# Exploring a minibinder for a DUF3168 domain-containing protein

Target, a DUF3168 domain-containing protein: MESGWPLRKHTTWLKSRIQSISTLASSTFVTTAPANTPLPYVLIHPSDGTDVSDRLAGPSAVQNPRWVIHSVGSTYDQCAWAAEQVKAVLIVAGLGVTPTITGERAGRVWYSVPQPVQTDDDVTPPLVFHTSECGFESTLTA

Starting binder: SSYDYELTIEDVENILNSPLAFKLFKRYGVGALVKPYSEEIRRRGLTEREFIEMLRSMSDEEFREFLERFLERLRRENQ

The predicted pose of the binder on its target:
């Protein structure tokens, strides 16, 4: 039974790409961060497209993995810095990078910011987080 | 494989012990519960989307209880 989720290899590529930022290498996690993780940190949530974006499904592409990315900080500036670092490794010189995925031919990463930076006031001290979405299309190679 | 992503016991413990992780998981990460609950989703006649929306519509207290039950299930399965 299939699902709309990215394959593990797709999520591994994204995590590794963000971890190439030396200051985020130990601070990038899938789904959740450990308790007491120092700020800033980055969370990657695999998505089937129902959570954040009304982005249309890719046309006939075999696979269309996508994620929601949260950059979490103690201040707006810290959060924005982390979010800018993430964007910078995904969109280089105005163009999405082309993922290297074994056995696939990937298109360029697309990237969007569907929500403004938000504050979680339910914790003390409050946390600030940025929400973005990214993805790409890919096809299996023969 | 196409269904390789799975929540671990540590993942669920972290979500339950961090208010921000809990809030973000409830809103954005509940899709990770689809695979573990695929049999129940089918038995109830739900789509995956309906299941996700059901989880999102829970109160925080209800969702915490749901995750605690899931954690207990994971612990039993790992014995």
């Amino acid at each position: 039974m299939e699902s709309g989720w990215p394959l593990r290899k797709h999520t591994t590529w994204l995590k590794s790409r963000i971890q190439s930022i030396s200051t985020l290498a130990s601070s990038t996690f899938v789904t959740t961060a450990p308790a007491n993780t120092p700020l800033p940190y980055v969370l990657i949530h695999p998505s089937d497209g129902t959570d954040v974006s009304d982005r249309l499904a890719g046309p006939s592409a075999v696979q269309n993995p996508r994620w929601v990315i949260h950059s979490v900080g103690s201040t707006y500036d810290q959060c924005a810095w982390a979010a800018e670092q993430v964007k910078a490794v995904l969109i280089v010189a105005g163009l999405g990078v082309t993922p290297t995925i074994t056995g696939e031919r990937a298109g360029r990463v697309w990237y969007s910011v569907p929500q403004p930076v938000q504050t979680d006031d339910d914790v003390t001290p409050p946390l600030v987080f940025h929400t973005s979405e990214c993805g790409f299309e890919s096809t299996l190679t023969a | 494989s196409s269904y390789d992503y799975e929540l671990t016991i540590e993942d669920v413990e972290n979500i339950l012990n961090s208010p921000l992780a809990f809030k973000l998981f409830k809103r954005y990460g509940v899709g990770a519960l689809v695979k573990p609950y695929s049999e129940e989703i089918r038995r109830r006649g739900l789509t995956e989307r309906e299941f996700i929306e059901m989880l999102r519509s829970m109160s925080d207290e209800e969702f915490r209880e749901f995750l605690e039950r899931f954690l207990e299930r994971l612990r039993r399965e790992n014995q």

All structures and effects on binding described here are computed predictions, not measurements.

## Trial 1

Asp4→Tyr, Ser18→Asn, Arg27→Lys and Gly29→Ala in the binder: keep or toss? Either; predicted binding is about the same, so the starting design stays.

Tyr4 trades contact with target Arg8 for target Trp5 and Leu7, while binder Tyr3 picks up a backbone hydrogen bond to that arginine. Ala29 meets target His45 and the binder shifts. Gains and losses may cancel.

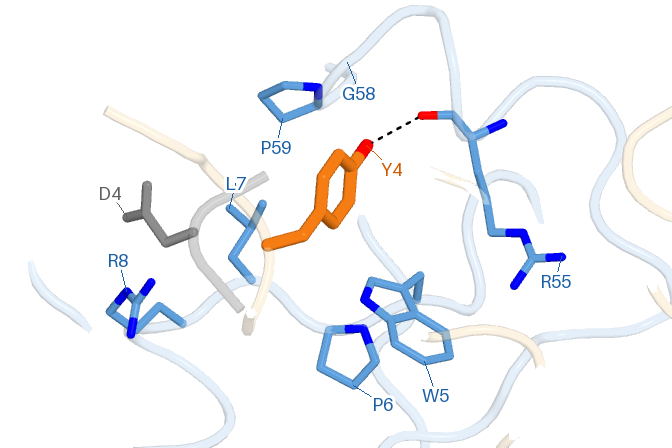
Asp4→Tyr, old side chain gray and new orange, with target residues including Trp5, Leu7 and Arg8 in blue. The close-ups each come from a single predicted structure, whose polar contacts are dashed; a bond that most other predictions lack is treated as absent in the text.

## Trial 2

Is binding gained or reduced with Ala32→Ile and Arg56→Gly? Neither, by prediction, and both are dropped.

Ile32 only grazes target Trp5 and Thr31. Arg56's salt bridge to target Asp51 disappears, suggesting it is dispensable.

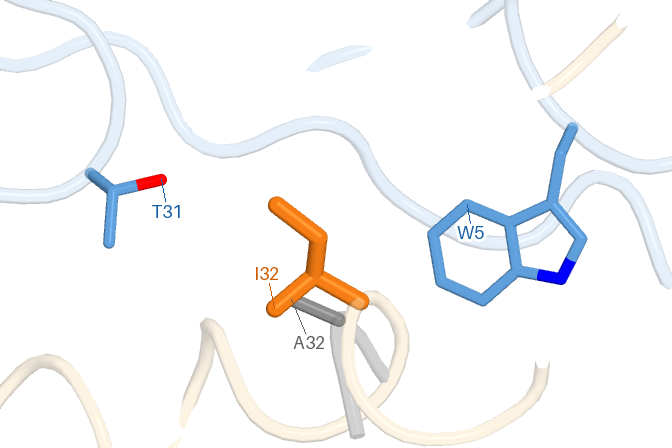
Ala32→Ile with target Trp5 and Thr31.

## Trial 3

Is complex formation favoured or disfavoured by Tyr3→His, Pro19→Tyr, Leu20→Ile and Leu24→Arg? Disfavoured in the prediction, so the starting design stands.

The variant cannot be placed reliably. Both leucines lay against target Phe129, where arginine's charge may be hard to bury.

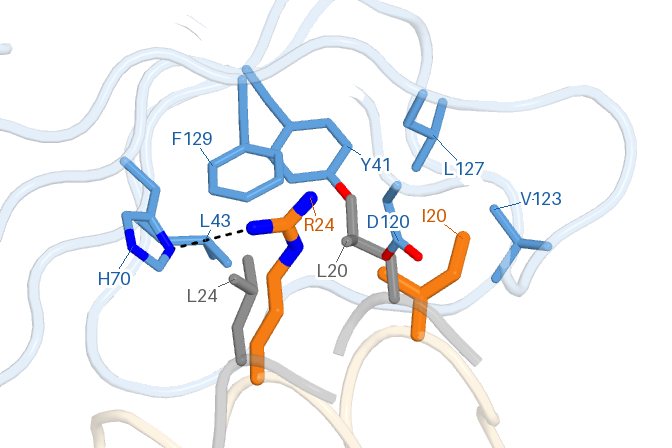
Leu20→Ile and Leu24→Arg with target His70, Leu127 and Phe129.

## Trial 4

Do Asp4→Phe and Ile15→Leu weaken the interaction? No, the modelled interaction tightens, making this the best design so far.

Phe4 gives up target Arg8 to rest against target Trp5, while Leu15 keeps isoleucine's contact with target Thr32. Aromatic packing may help, but either change could be responsible.

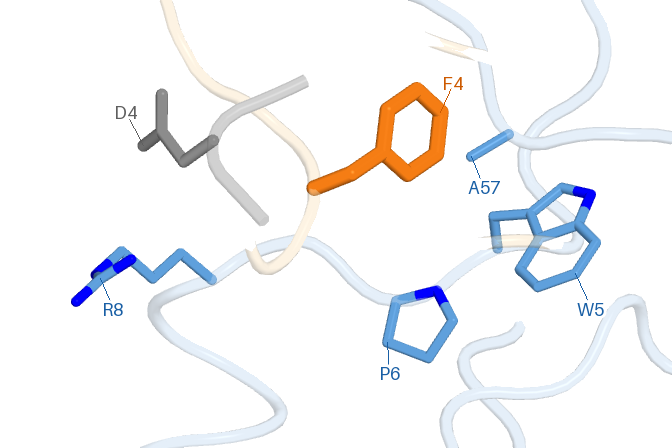
Asp4→Phe with target Trp5, Pro6 and Arg8.

## Trial 5

Tyr3→Met, Tyr5→Phe, Asn14→Phe and Glu48→Trp: keep or toss? Toss; predicted binding worsens sharply.

Previously, Tyr3 touched target Leu7, Tyr5 target Val30, and Asn14 the target's Thr32–Pro34 loop. A bulky Phe14 might crowd that loop, though no dependable structure confirms it.

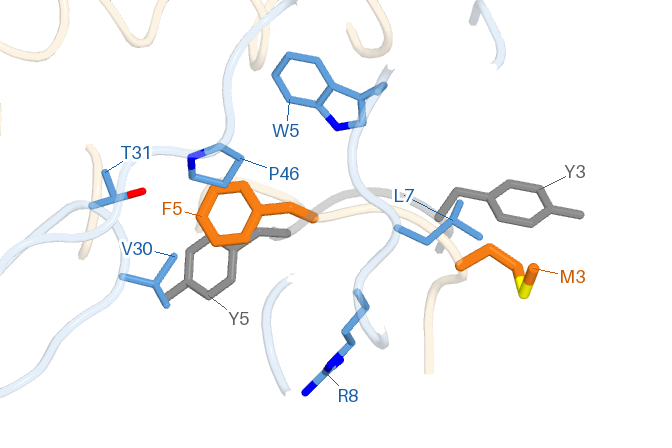
Tyr5→Phe and Tyr3→Met with target Leu7, Arg8 and Val30.

## Trial 6

Is binding gained or reduced with Tyr5→Ser, Pro19→Leu, Lys23→Arg and Leu24→Asp? Greatly reduced, by prediction; none is kept.

The binder's placement becomes uncertain. Aspartate puts a charge where Leu24 covered target His70 and Phe129, plausibly the costliest change.

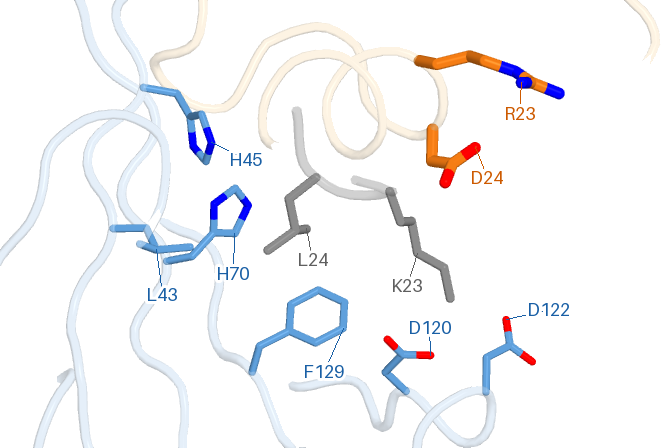
Leu24→Asp and Lys23→Arg, overlaid on the earlier pose, with target His70, Asp120 and Phe129.

## Trial 7

Do Pro19→Thr and Leu20→Ser favour or disfavour complex formation? They are predicted to disfavour it strongly and are discarded.

Pro19 touched target Val123, and Leu20 nestled among target Val72, Asp120, Leu127 and Phe129. Small polar replacements probably cannot fill this largely hydrophobic patch, and no clear docking emerges.

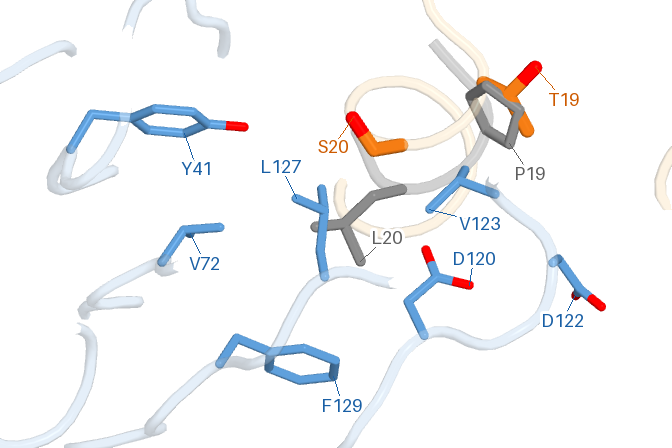
Leu20→Ser and Pro19→Thr with target Val72, Val123, Leu127 and Phe129.

## Trial 8

Do Phe4→Leu, Glu6→Asp, Leu15→Gly and Phe25→Glu weaken the interaction? Yes, severely in the model, so they are rejected.

Without a trustworthy structure, the cause is conjecture: glycine may loosen the binder's first helix beside target Thr32, and glutamate replaces a ring that leaned on target Thr31.

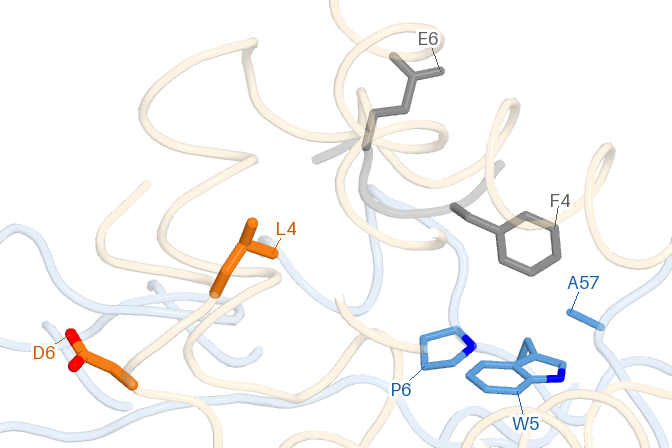
Phe4→Leu and Glu6→Asp, overlaid on the earlier pose, with target Trp5, Pro6 and Ala57.

## Trial 9

Lys23→Asn and Leu24→His: keep or toss? Toss; computed binding is far worse, with no settled arrangement.

Neutral asparagine cannot reproduce Lys23's salt bridges to target Asp120 and Asp122, and histidine may be too polar for Leu24's place against target Phe129.

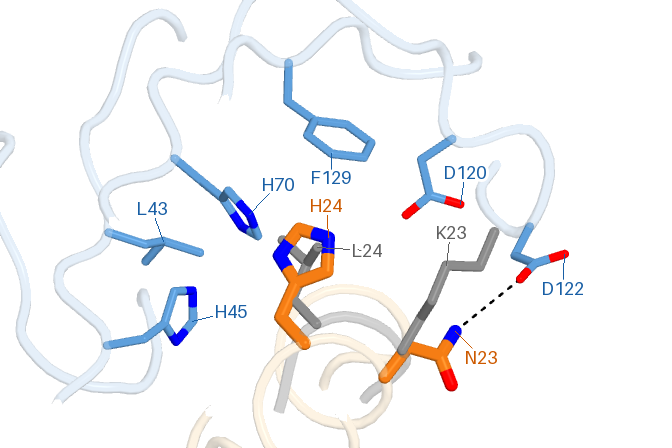
Leu24→His and Lys23→Asn with target His70, Asp120, Asp122 and Phe129.

## Trial 10

Is binding gained or reduced with Asn17→Asp, Ala21→Thr, Lys23→Arg and Ala32→Leu? Gained, by a large predicted margin; all four join the best design so far.

Neither alanine, both in the binder's second helix, made lasting contact. Now Thr21 reaches target Thr32, and Leu32 spans target Trp5, Thr31 and Pro46. Arg23 keeps the salt bridge to target Asp120 alone, while Asp17 brushes target Ala35. The added packing is a likely explanation, though no change is isolated.

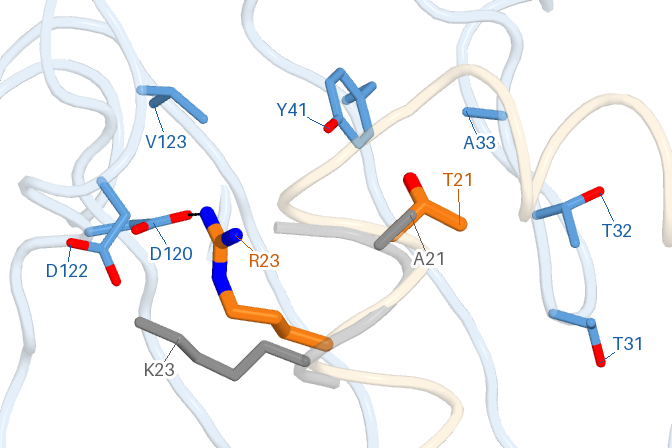
Lys23→Arg and Ala21→Thr with target Thr32, Asp120 and Asp122.

## Trial 11

Is complex formation favoured or disfavoured by Ser1→Gln, Asp11→Arg, Leu15→Val and Leu32→Gly? Heavily disfavoured, the model predicts; none carries forward.

The new geometry is unclear. Glycine removes Leu32's packing side chain, and arginine may disrupt Asp11's hydrogen bond to target Thr32.

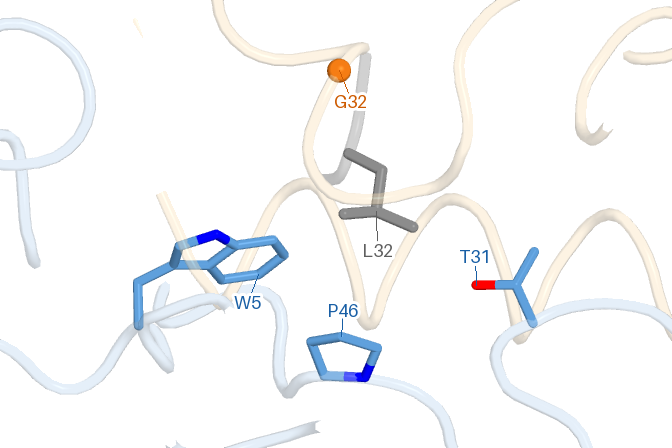
Leu32→Gly, overlaid on the earlier pose, with target Trp5, Thr31 and Pro46.

## Trial 12

Do Phe4→Asp and Leu15→Ala weaken the interaction? No, the predicted interaction is essentially unaffected, and the best design so far stays.

Asp4 loses the ring's contacts with target Trp5, Arg55 and Gly58 but hydrogen-bonds to target Arg8. Ala15 scarcely reaches target Thr32. Binder Tyr3 and Asn14 take up target Trp5 and Thr32 respectively, perhaps compensating.

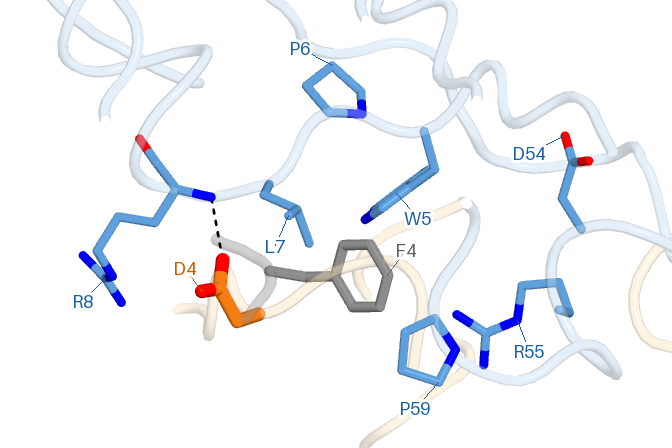
Phe4→Asp with target Trp5, Leu7, Arg8 and Arg55.

## Trial 13

Phe4→Gln, Tyr28→His, Gly31→Phe and Arg42→Tyr: keep or toss? Toss; expected binding worsens.

His28 retains tyrosine's packing but loses its hydrogen bond to target Gln115. Phe31 meets target Trp5, Pro46 and Ser47, yet forfeits glycine's backbone hydrogen bond to target Arg55, which position 4 also leaves. These losses may outweigh the new packing.

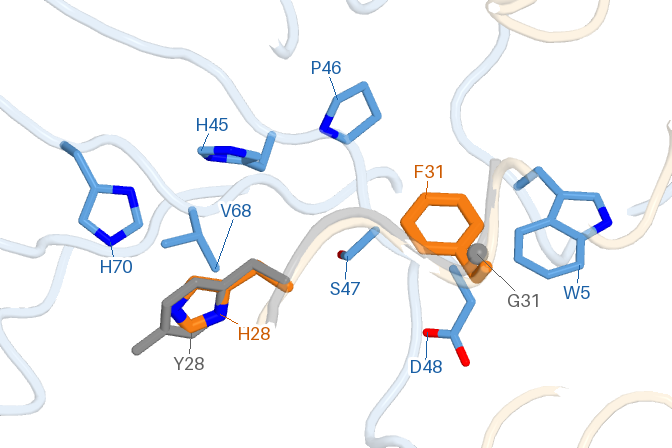
Tyr28→His and Gly31→Phe with target Trp5, His45, Pro46 and His70.

## Trial 14

Is binding gained or reduced with Asp11→Trp, Val34→Ala, Arg42→Trp and Arg49→Tyr? Much reduced in the prediction, so all are set aside.

Tryptophan is unlikely to preserve Asp11's hydrogen bond to target Thr32, but without a credible complex, the contacts leave the drop unexplained.

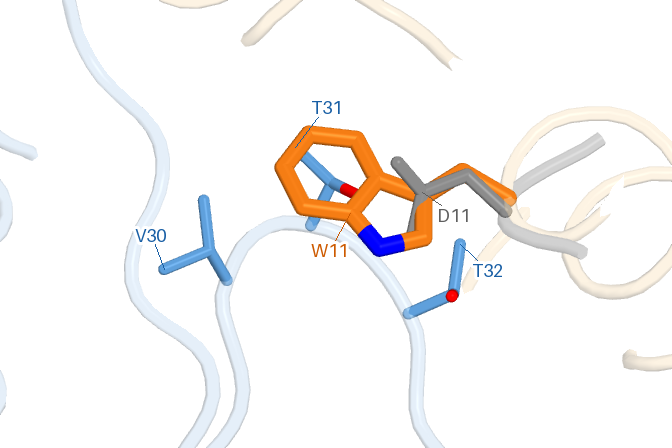
Asp11→Trp with target Val30, Thr31 and Thr32.

## Trial 15

Do Leu24→Asn and Phe25→Leu favour or disfavour complex formation? They strongly disfavour it in the model and are not adopted.

Asn24 hydrogen-bonds to target His45 and His70 but loses target Phe129, while Leu25 only skims target Thr31. New polar bonds apparently cannot repay the lost hydrophobic contact.

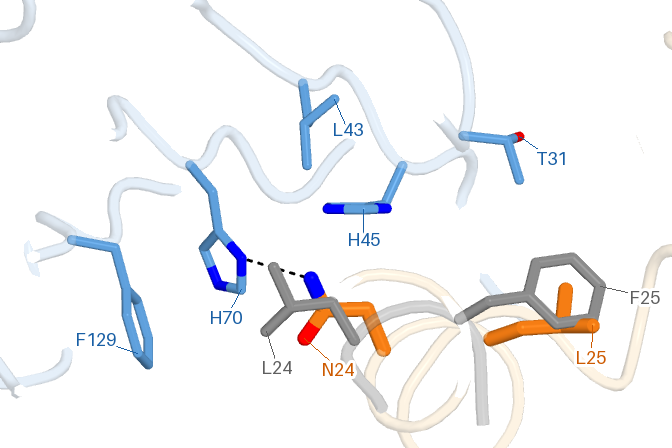
Leu24→Asn and Phe25→Leu with target Thr31, His45, His70 and Phe129.

## Trial 16

Do Ser18→Asn and Arg49→Glu weaken the interaction? No, it is predicted to tighten, and both are kept.

Asn18 preserves serine's contact with target Ala35 and adds hydrogen bonds to the backbone of target Ala33 and Pro34. Glu49 lets go of target Thr50. The longer amide may explain the gain, but it hardly reached this loop in trial 1, so context probably matters.

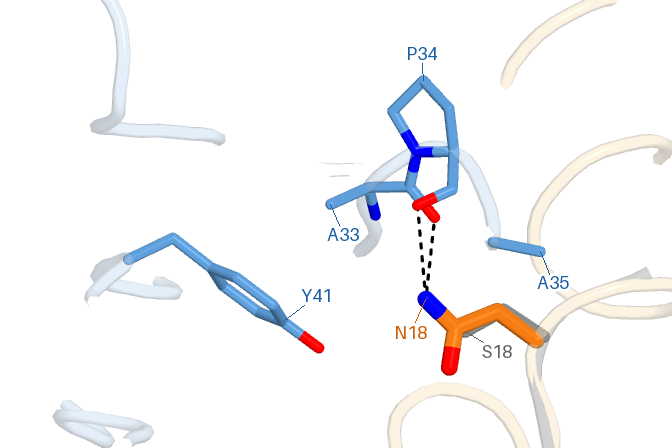
Ser18→Asn with target Ala33, Pro34 and Ala35.

## What does this target want from a binder?

Trial 16 gives the overall best design, predicted to bind far better than the start: SSYFYELTIEDVENLLDNPLTFRLFKRYGVGLLVKPYSEEIRRRGLTEEEFIEMLRSMSDEEFREFLERFLERLRRENQ

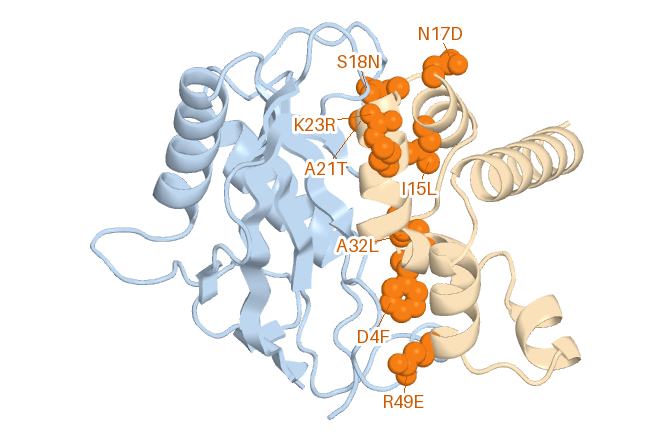
The final complex, target pale blue and binder pale orange, with side chains that differ from the start as orange spheres.

The predictions favour a hydrophobic face on the binder's second helix: Leu20 and Leu24 around target Phe129, Phe25 on target Thr31, and Leu32 on target Pro46. Polar groups complete it, with Thr21 bonding to target Thr32, positively charged Arg23 pairing with target Asp120, and Tyr28 reaching target Gln115.

Outside this helix, the favoured design sets Asn14 and Asn18 against the target's Thr32–Ala35 loop and hydrogen-bonds its N-terminal backbone to target Arg8. Binder positions 4 and 15 are more forgiving, tolerating aspartate and alanine together.

Because changes always came in groups, individual preferences remain inferences. The predictions argue against shrinking binder residues 20, 25 or 32 and, most consistently, against a polar or charged side chain in place of Leu24.